# Reshaping a minibinder against a Listeria cytadherence accessory protein

The target is a cytadherence accessory protein from Listeria, or possibly one domain of it.

Target sequence: MANDAVEEAKKKRKADLEKYKSREKGEIKAQQDRLANYKKKQATIEEQIETFNQHIKNIQNAVNTWSSPYSSFTSFKDSFFTPDIQGLYANDISENLNGLHKKIKSMTDYSADLYFYTDSIKQNLENKRDDILSKINGCNNSIEYSIGKINDMNKILNSL

Starting binder: MKKKKFLKKAKKLEKEFKKARAEITKAEEEFKNSASKIFKETGDDNEERGKKLDKKWDKLKEEFDEEKEKLIEQLEEIAKAA

Co-folded model of the target and the binder:
Amino acid sequence: MANDAVEEAKKKRKADLEKYKSREKGEIKAQQDRLANYKKKQATIEEQIETFNQHIKNIQNAVNTWSSPYSSFTSFKDSFFTPDIQGLYANDISENLNGLHKKIKSMTDYSADLYFYTDSIKQNLENKRDDILSKINGCNNSIEYSIGKINDMNKILNSL
Amino acid sequence: MKKKKFLKKAKKLEKEFKKARAEITKAEEEFKNSASKIFKETGDDNEERGKKLDKKWDKLKEEFDEEKEKLIEQLEEIAKAA
């Protein structure tokens, strides 16, 4: 009679532990599915970041093509006053050259705005990649924790 | 003679600026097309920032062309007087 009660308590404890182990195995599977999805997202965003790196390089190269005509215009403007061009036209042309030089400088300054725009968008992608990597690490940590709980339950089961 | 040389140089510079402007416009458009395909990953406000940059660039190009046309006309008049 007393041995029957002890055996029923042991049987109940074993059944509960097997139930809890099954729950943890289910959680591991759920986390493995999340991990697979995050790894797909990681691959996609790494490809997008590489594409934007190439676009930023292309923008830098395009902006660099501006420097040659800008330098040539500056030399042209500085060399304008010669003995052949005097009188009524010299002041008006000098004013227009200075005005045009200011516009060329403003267009050169636009290239900095363009660079910051493209770099800002790439930084947003890099931040999203870092968030995905953090979630991957969280999935791995959750799986390791559940494995540890299963191992603890197995130790108990083996002692019964 | 020297007046016609200035006109020729100015027209050469006009062509060089036109090419450089086209390269910048092309590179920006290609970037914006890539960004619009994935805009939710790159931030929603970046489309408005891109539109503001387009307006700024178009205005700068327009103002440059106005000043450039004035200069070319003045140089043509000086070259004729020679």

All structures here are computed, and the effect of each sequence change is inferred from those predictions rather than measured.

## The central aromatic patch

Binder E28 hydrogen-bonds to target Y110 and lies against L114. Is E28Q predicted to improve binding? No, it's roughly neutral, and E28 stays. Glutamine keeps both contacts, which suggests that they don't need a negative charge.

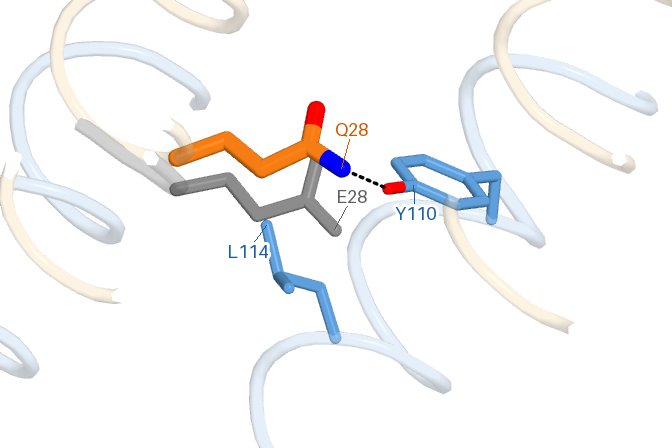
E28Q beside target Y110 and L114, with the old side chain gray, the new one orange and the target's residues blue, as in all the close-ups. In every panel, a dashed line is a polar contact in that particular model; only those that persist from model to model count as bonds in the text.

Binder K2 touches target D84, K32 grazes Y117, and R49 rests on Y117 while hydrogen-bonding to S120. Would K2T, K32L and R49A together bind any differently from the running best? Yes, more weakly in the prediction, so the mutant is dropped. T2 loses D84, L32 remains peripheral, and A49 keeps Y117 but cannot bond to S120. Either loss could matter, and hydrogen bonds gained elsewhere apparently don't compensate.

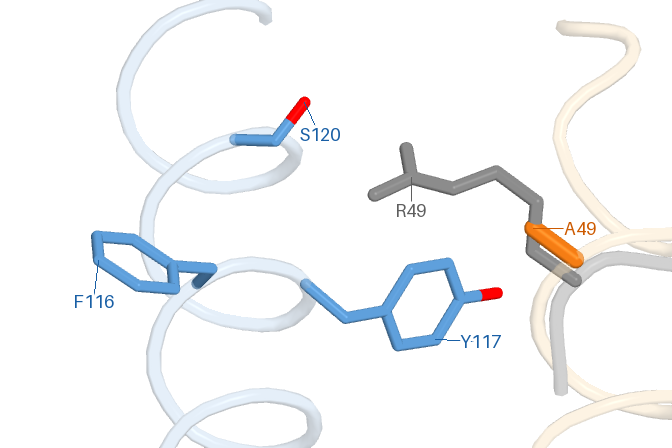
R49A with target F116, Y117 and S120.

Binder F31 spans target F52, H55, I59, Y117, T118 and I121. Does F31T compromise recognition? No, predicted recognition improves, and this becomes the running best. Threonine touches only Y117 and T118, while binder A20 and E23 gain target T65 and binder I24 shifts onto Y110. Perhaps the ring was too bulky for the helix to settle well, since removing it helps even though contacts are lost.

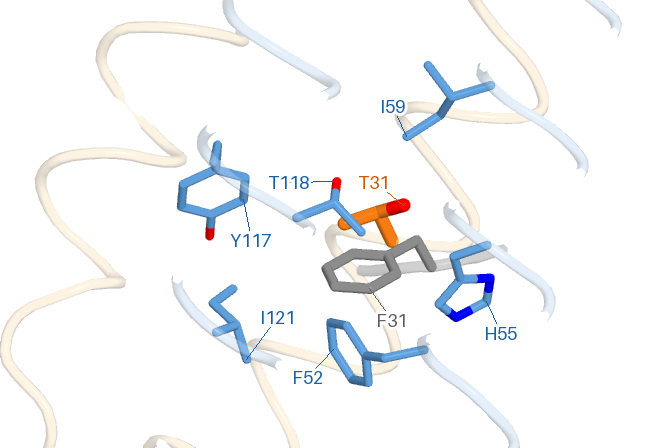
F31T with target F52, H55, I59, Y117, T118 and I121.

## The hydrophobic face along both helices

Binder K2 forms a salt bridge with target D84, F64 sits against L100, I104 and M107, and I78 meets Y89 and I93. Is binding preserved with K2H, F64Q and I78F? No, it's predicted to fall, and the edits are discarded. H2 loses the bridge, Q64 retains only M107, and F78 trades Y89 for F80. A polar amide is a poor match for the greasy patch under position 64, though the other edits may share the blame.

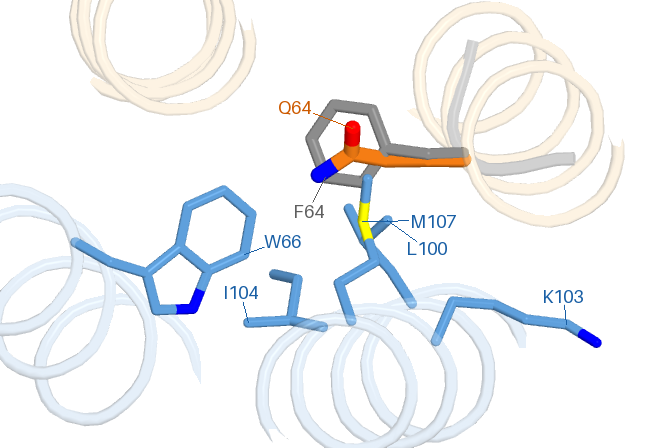
F64Q with target W66, L100, K103, I104 and M107.

Binder I24 contacts target W66 and Y110, L53 lies along Y110, D113 and Y117, and E63 pairs with K103. Do I24Y, L53D and E63T improve binding? No, predicted binding is far worse, and none is kept. Y24 reaches W66, S111 and L114, D53 holds only Y110, and T63 loses the salt bridge. Crowding at 24, an acid placed near target D113 and the broken charge pair are all plausible causes.

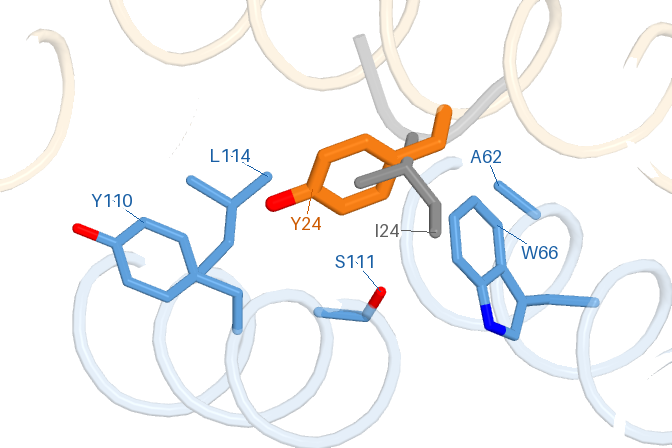
I24Y with target A62, W66, Y110, S111 and L114.

Binder F17 covers target W66, P69, Y70, F73 and I104, A20 touches T65 and W66, and T42 in the loop only brushes K128. Would the F17V, A20N and T42W mutant bind any differently? No, the prediction is essentially unchanged, as is the running best. V17 keeps just W66 and I104, but N20 hydrogen-bonds to target T65. W42 spreads over target K41, I45, L125, K128 and I132 and bonds to Q48. These gains may offset the smaller side chain at 17.

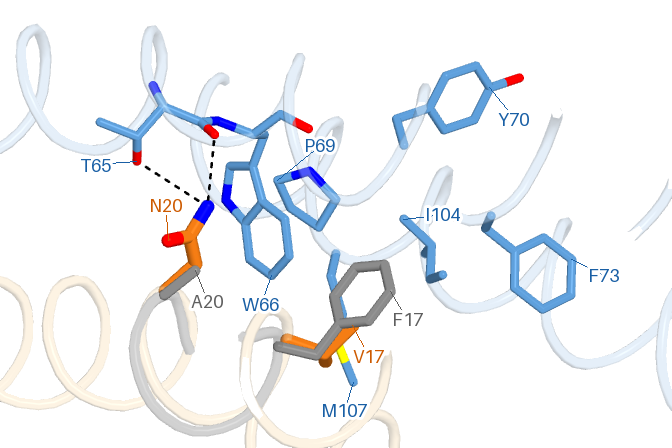
F17V and A20N with target T65, W66, P69, Y70, F73, I104 and M107.

## Around the loop and the helix ends

Binder F39 skims target Y117 and I121, T42 skims K128, and Q74 touches I93 while hydrogen-bonding to N96. Do F39K, T42I and Q74L compromise recognition? No, it's predicted to be unaffected, and they are not adopted. K39 has no stable contact, I42 meets I121 and L125, and L74 rests on Y89, D92 and I93. The added packing may simply balance what is lost.

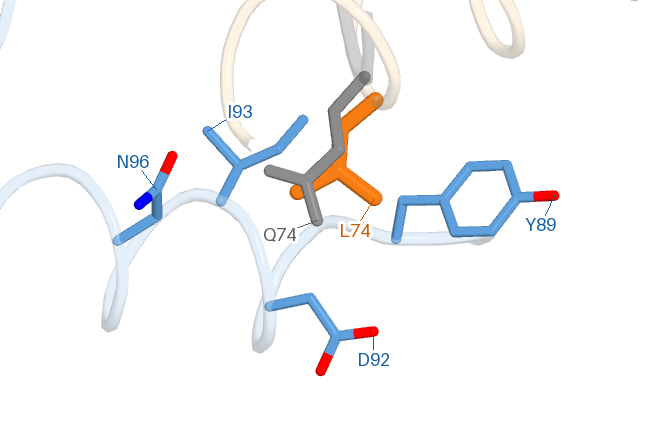
Q74L with target Y89, D92, I93 and N96.

Binder N46 touches target I121 and makes a backbone hydrogen bond to Y117. Is binding preserved in the N46R mutant? Yes, essentially so in the prediction, and N46 remains for now. Arginine keeps both contacts and extends to N124, but that reach alone seems to add little.

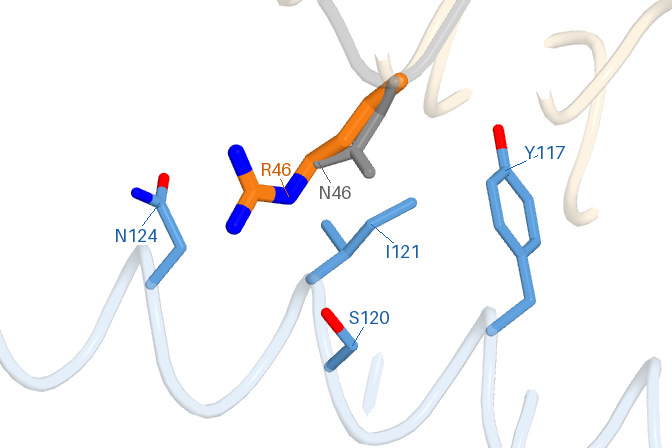
N46R with target Y117, S120, I121 and N124.

Binder A10 touches target F76, E23 contacts A62 and hydrogen-bonds to T65, and I38 sits on F52 and L125. Do A10W, E23N and I38F improve binding? No, the predicted effect is about neutral, so they are left out. W10 adds F73, N23 keeps the T65 bond, and F38 exchanges L125 for Q48 and T51. Binder L13 loses F76, so the larger rings may mostly redistribute packing.

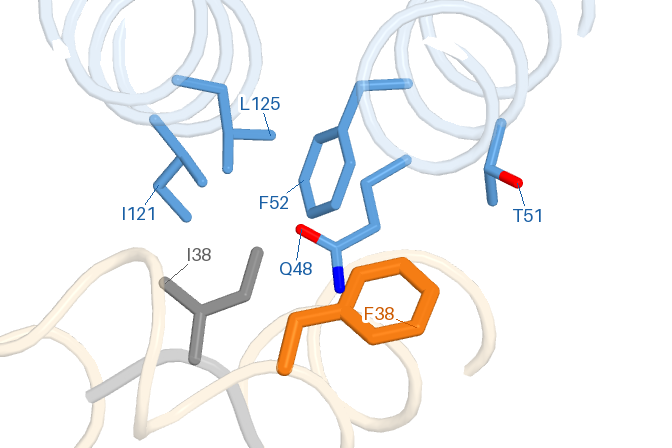
I38F with target Q48, T51, F52, I121 and L125.

Binder Q74 still touches target I93 and bonds to N96. Would Q74L alone bind any differently from the running best? No, it's expected to bind much the same, and Q74 stays. Leucine again gives up the hydrogen bond and lies on Y89, D92 and I93, so either kind of contact appears to serve here.

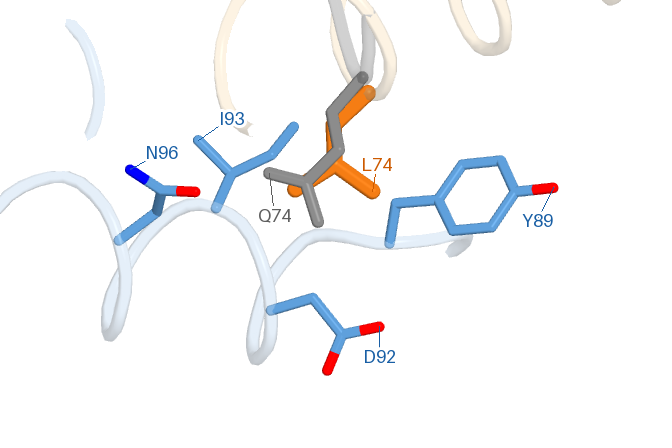
Q74L, made alone, with target Y89, D92, I93 and N96.

Binder F6 nestles among target F76, S79, F80 and I85, K9 leans on F76, and I78 meets Y89 and I93. Do F6R, K9E and I78A compromise recognition? No, predicted recognition holds steady, and the running best stands. R6 keeps most of the packing, hydrogen-bonds to T82 and the S79 backbone, and forms a salt bridge with D84. E9 stays on F76, while A78 loses I93, which could cancel a gain at position 6.

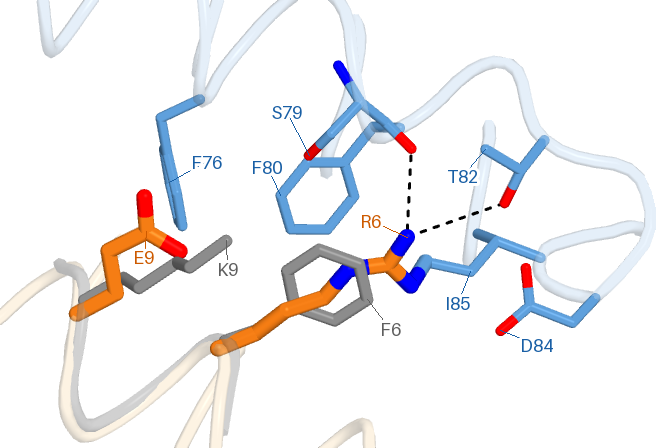
F6R and K9E with target F76, S79, F80, T82, D84 and I85.

Binder K9 touches only target F76. Is binding preserved with K9E by itself? Yes, it's predicted to be about the same, and the edit is not retained. Glutamate also rests on the ring, suggesting that the side chain's carbon stem matters more than its charge.

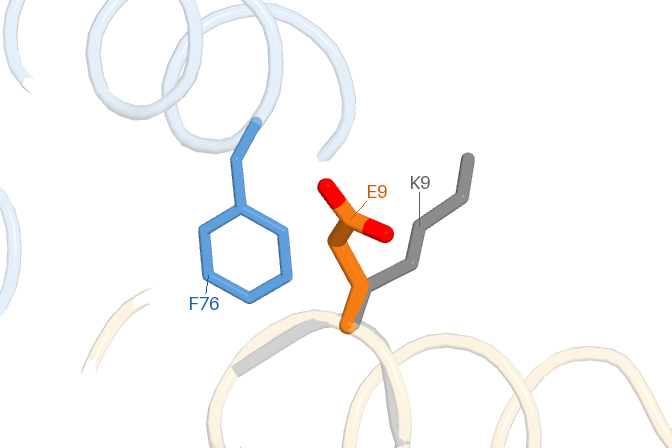
K9E with target F76.

## Aromatic contacts and their polar borders

Binder F17 covers target W66, P69, Y70, F73 and I104, E23 touches A62 and bonds to T65, and E30 hydrogen-bonds to H55 and N58. Do F17Y, E23T and E30S improve binding? No, they make predicted binding worse and are rejected. Y17 touches only W66 and M107, T23 loses T65, and S30 scarcely reaches H55. The tyrosine hydroxyl may fit poorly, but valine also shed contacts at 17 in a neutral mutant, so the lost hydrogen bonds are suspects too.

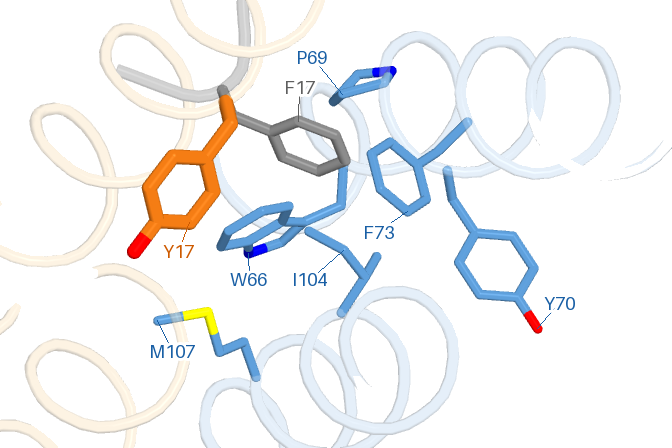
F17Y with target W66, P69, Y70, F73, I104 and M107.

Binder F6 contacts target F76, S79, F80 and I85, E28 touches L114, and N46 meets Y117 and I121. Would F6R, E28T and N46R together bind any differently? Yes, more strongly in the prediction, making this the new running best. R6 lies on F80 and I85, bonds to T82 and the F80 backbone, and pairs with D84. T28 hydrogen-bonds to Y110, and R46 adds N124 and a bond to S120. Arginine likely suits these mixed surfaces by offering a greasy stem and a polar tip. Yet both arginine edits appeared in neutral mutants, and E28T is untested alone, so the credit belongs to the set.

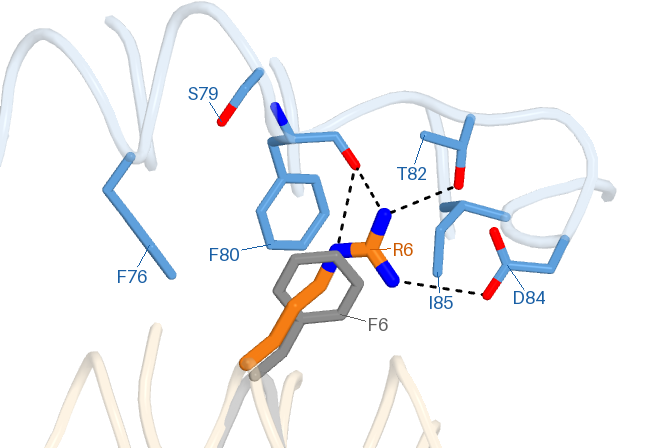
F6R with target F76, S79, F80, T82, D84 and I85.

Binder A20 touches target T65 and W66, E63 forms a salt bridge with K103, and E67 lies on L100. Do A20L, E63W and E67Q compromise recognition? Yes, it's predicted to suffer, and they are set aside. L20 adds P69 and Q67 gains a backbone bond to N96, while W63 touches K103 without pairing with its charge. That bridge was also missing in the mutant carrying E63T, which points toward its value without proving it.

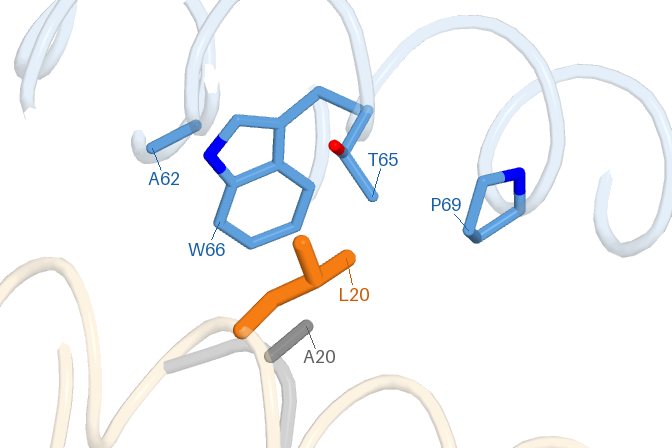
A20L with target A62, T65, W66 and P69.

## Along the second helix

Binder L75 rests against target F80. Is binding preserved in the L75A mutant? Yes, the prediction barely moves, and L75 is retained. Alanine makes no lasting contact, so this bit of packing seems dispensable.

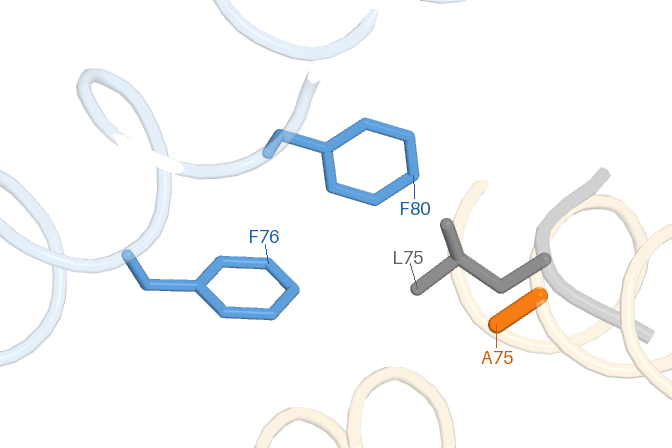
L75A with target F76 and F80.

Binder S34 touches target F52 and hydrogen-bonds to H55, F39 meets I121, and F64 covers L100, I104 and M107. Do S34A, F39Q and F64A improve binding? No, predicted binding is far worse, and the mutant is abandoned. A34 loses H55, Q39 loses I121, and A64 hardly reaches the target. A gap left by the F64 ring is a likely cause, since F64Q also featured in a setback and F39K in a neutral mutant. The lost H55 bond may contribute as well.

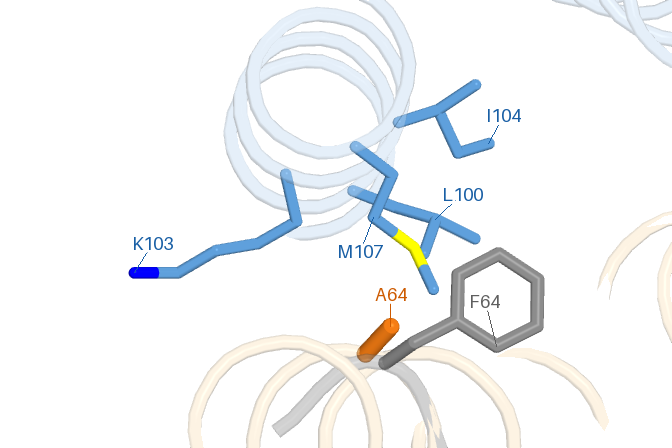
F64A with target L100, K103, I104 and M107.

Binder R49 now touches only target Y117. Would R49Q bind any differently from the running best? No, essentially no differently in the prediction, so R49 stays. Glutamine keeps that contact, and with binder R46 now bonding to target S120, arginine may be unnecessary at 49.

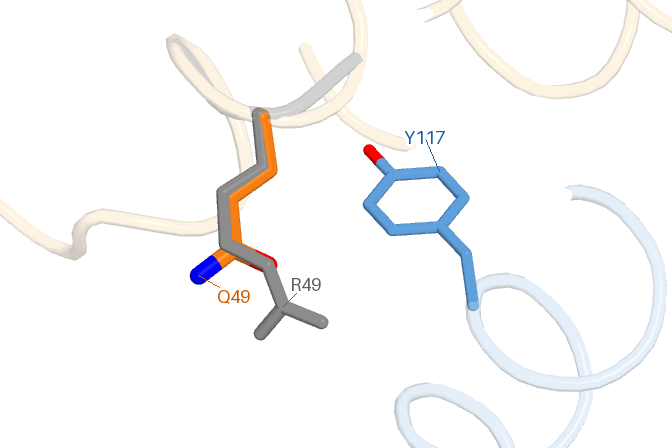
R49Q with target Y117.

## What the target wants from a binder

The best design carries F6R, E28T, F31T and N46R. It is predicted to bind far better than the start, with a confidently modelled interface.

Final binder: MKKKKRLKKAKKLEKEFKKARAEITKATEETKNSASKIFKETGDDREERGKKLDKKWDKLKEEFDEEKEKLIEQLEEIAKAA

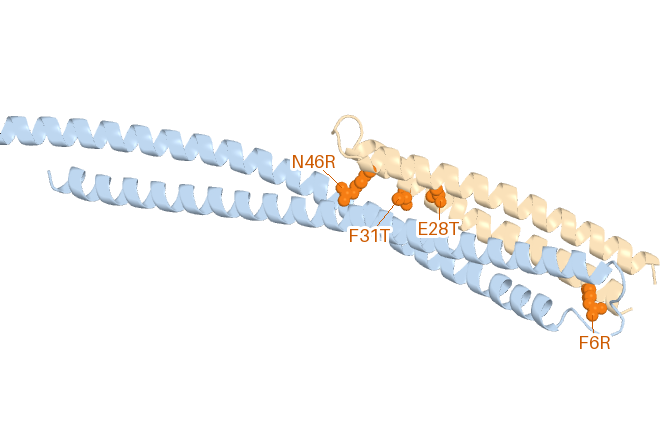
The final complex, with the target pale blue, the binder pale orange and the side chains that differ from the start as orange spheres.

The predictions favor a long hydrophobic face. Binder L13, F17 and I24 cover the target's aromatic residues W66, F73, F76 and Y110, while binder L53, W57, L60 and F64 follow the strip from target L100 to Y117. The case for a large nonpolar side chain is strongest at 64, although it rests on combined edits. At 31, threonine is favored over phenylalanine, the only gain traced to a single edit.

Around that face, the predictions favor matched polar groups. Binder R6 toward target D84, T28 toward Y110 and R46 toward S120 help as a set. It also seems prudent to keep an acid at 63 for target K103, and hydrogen-bonding side chains at 23 and 34 for target T65 and H55. Binder positions 9, 49, 74 and 75 each tolerate a change made alone.

The edits to avoid, judging from the groups in which they appear, include shrinking F64 or making it polar, placing an acid at 53, putting tyrosine at 17 or 24, and breaking the salt bridge at 63. On this target, extra bulk and extra contacts do not reliably improve predicted binding.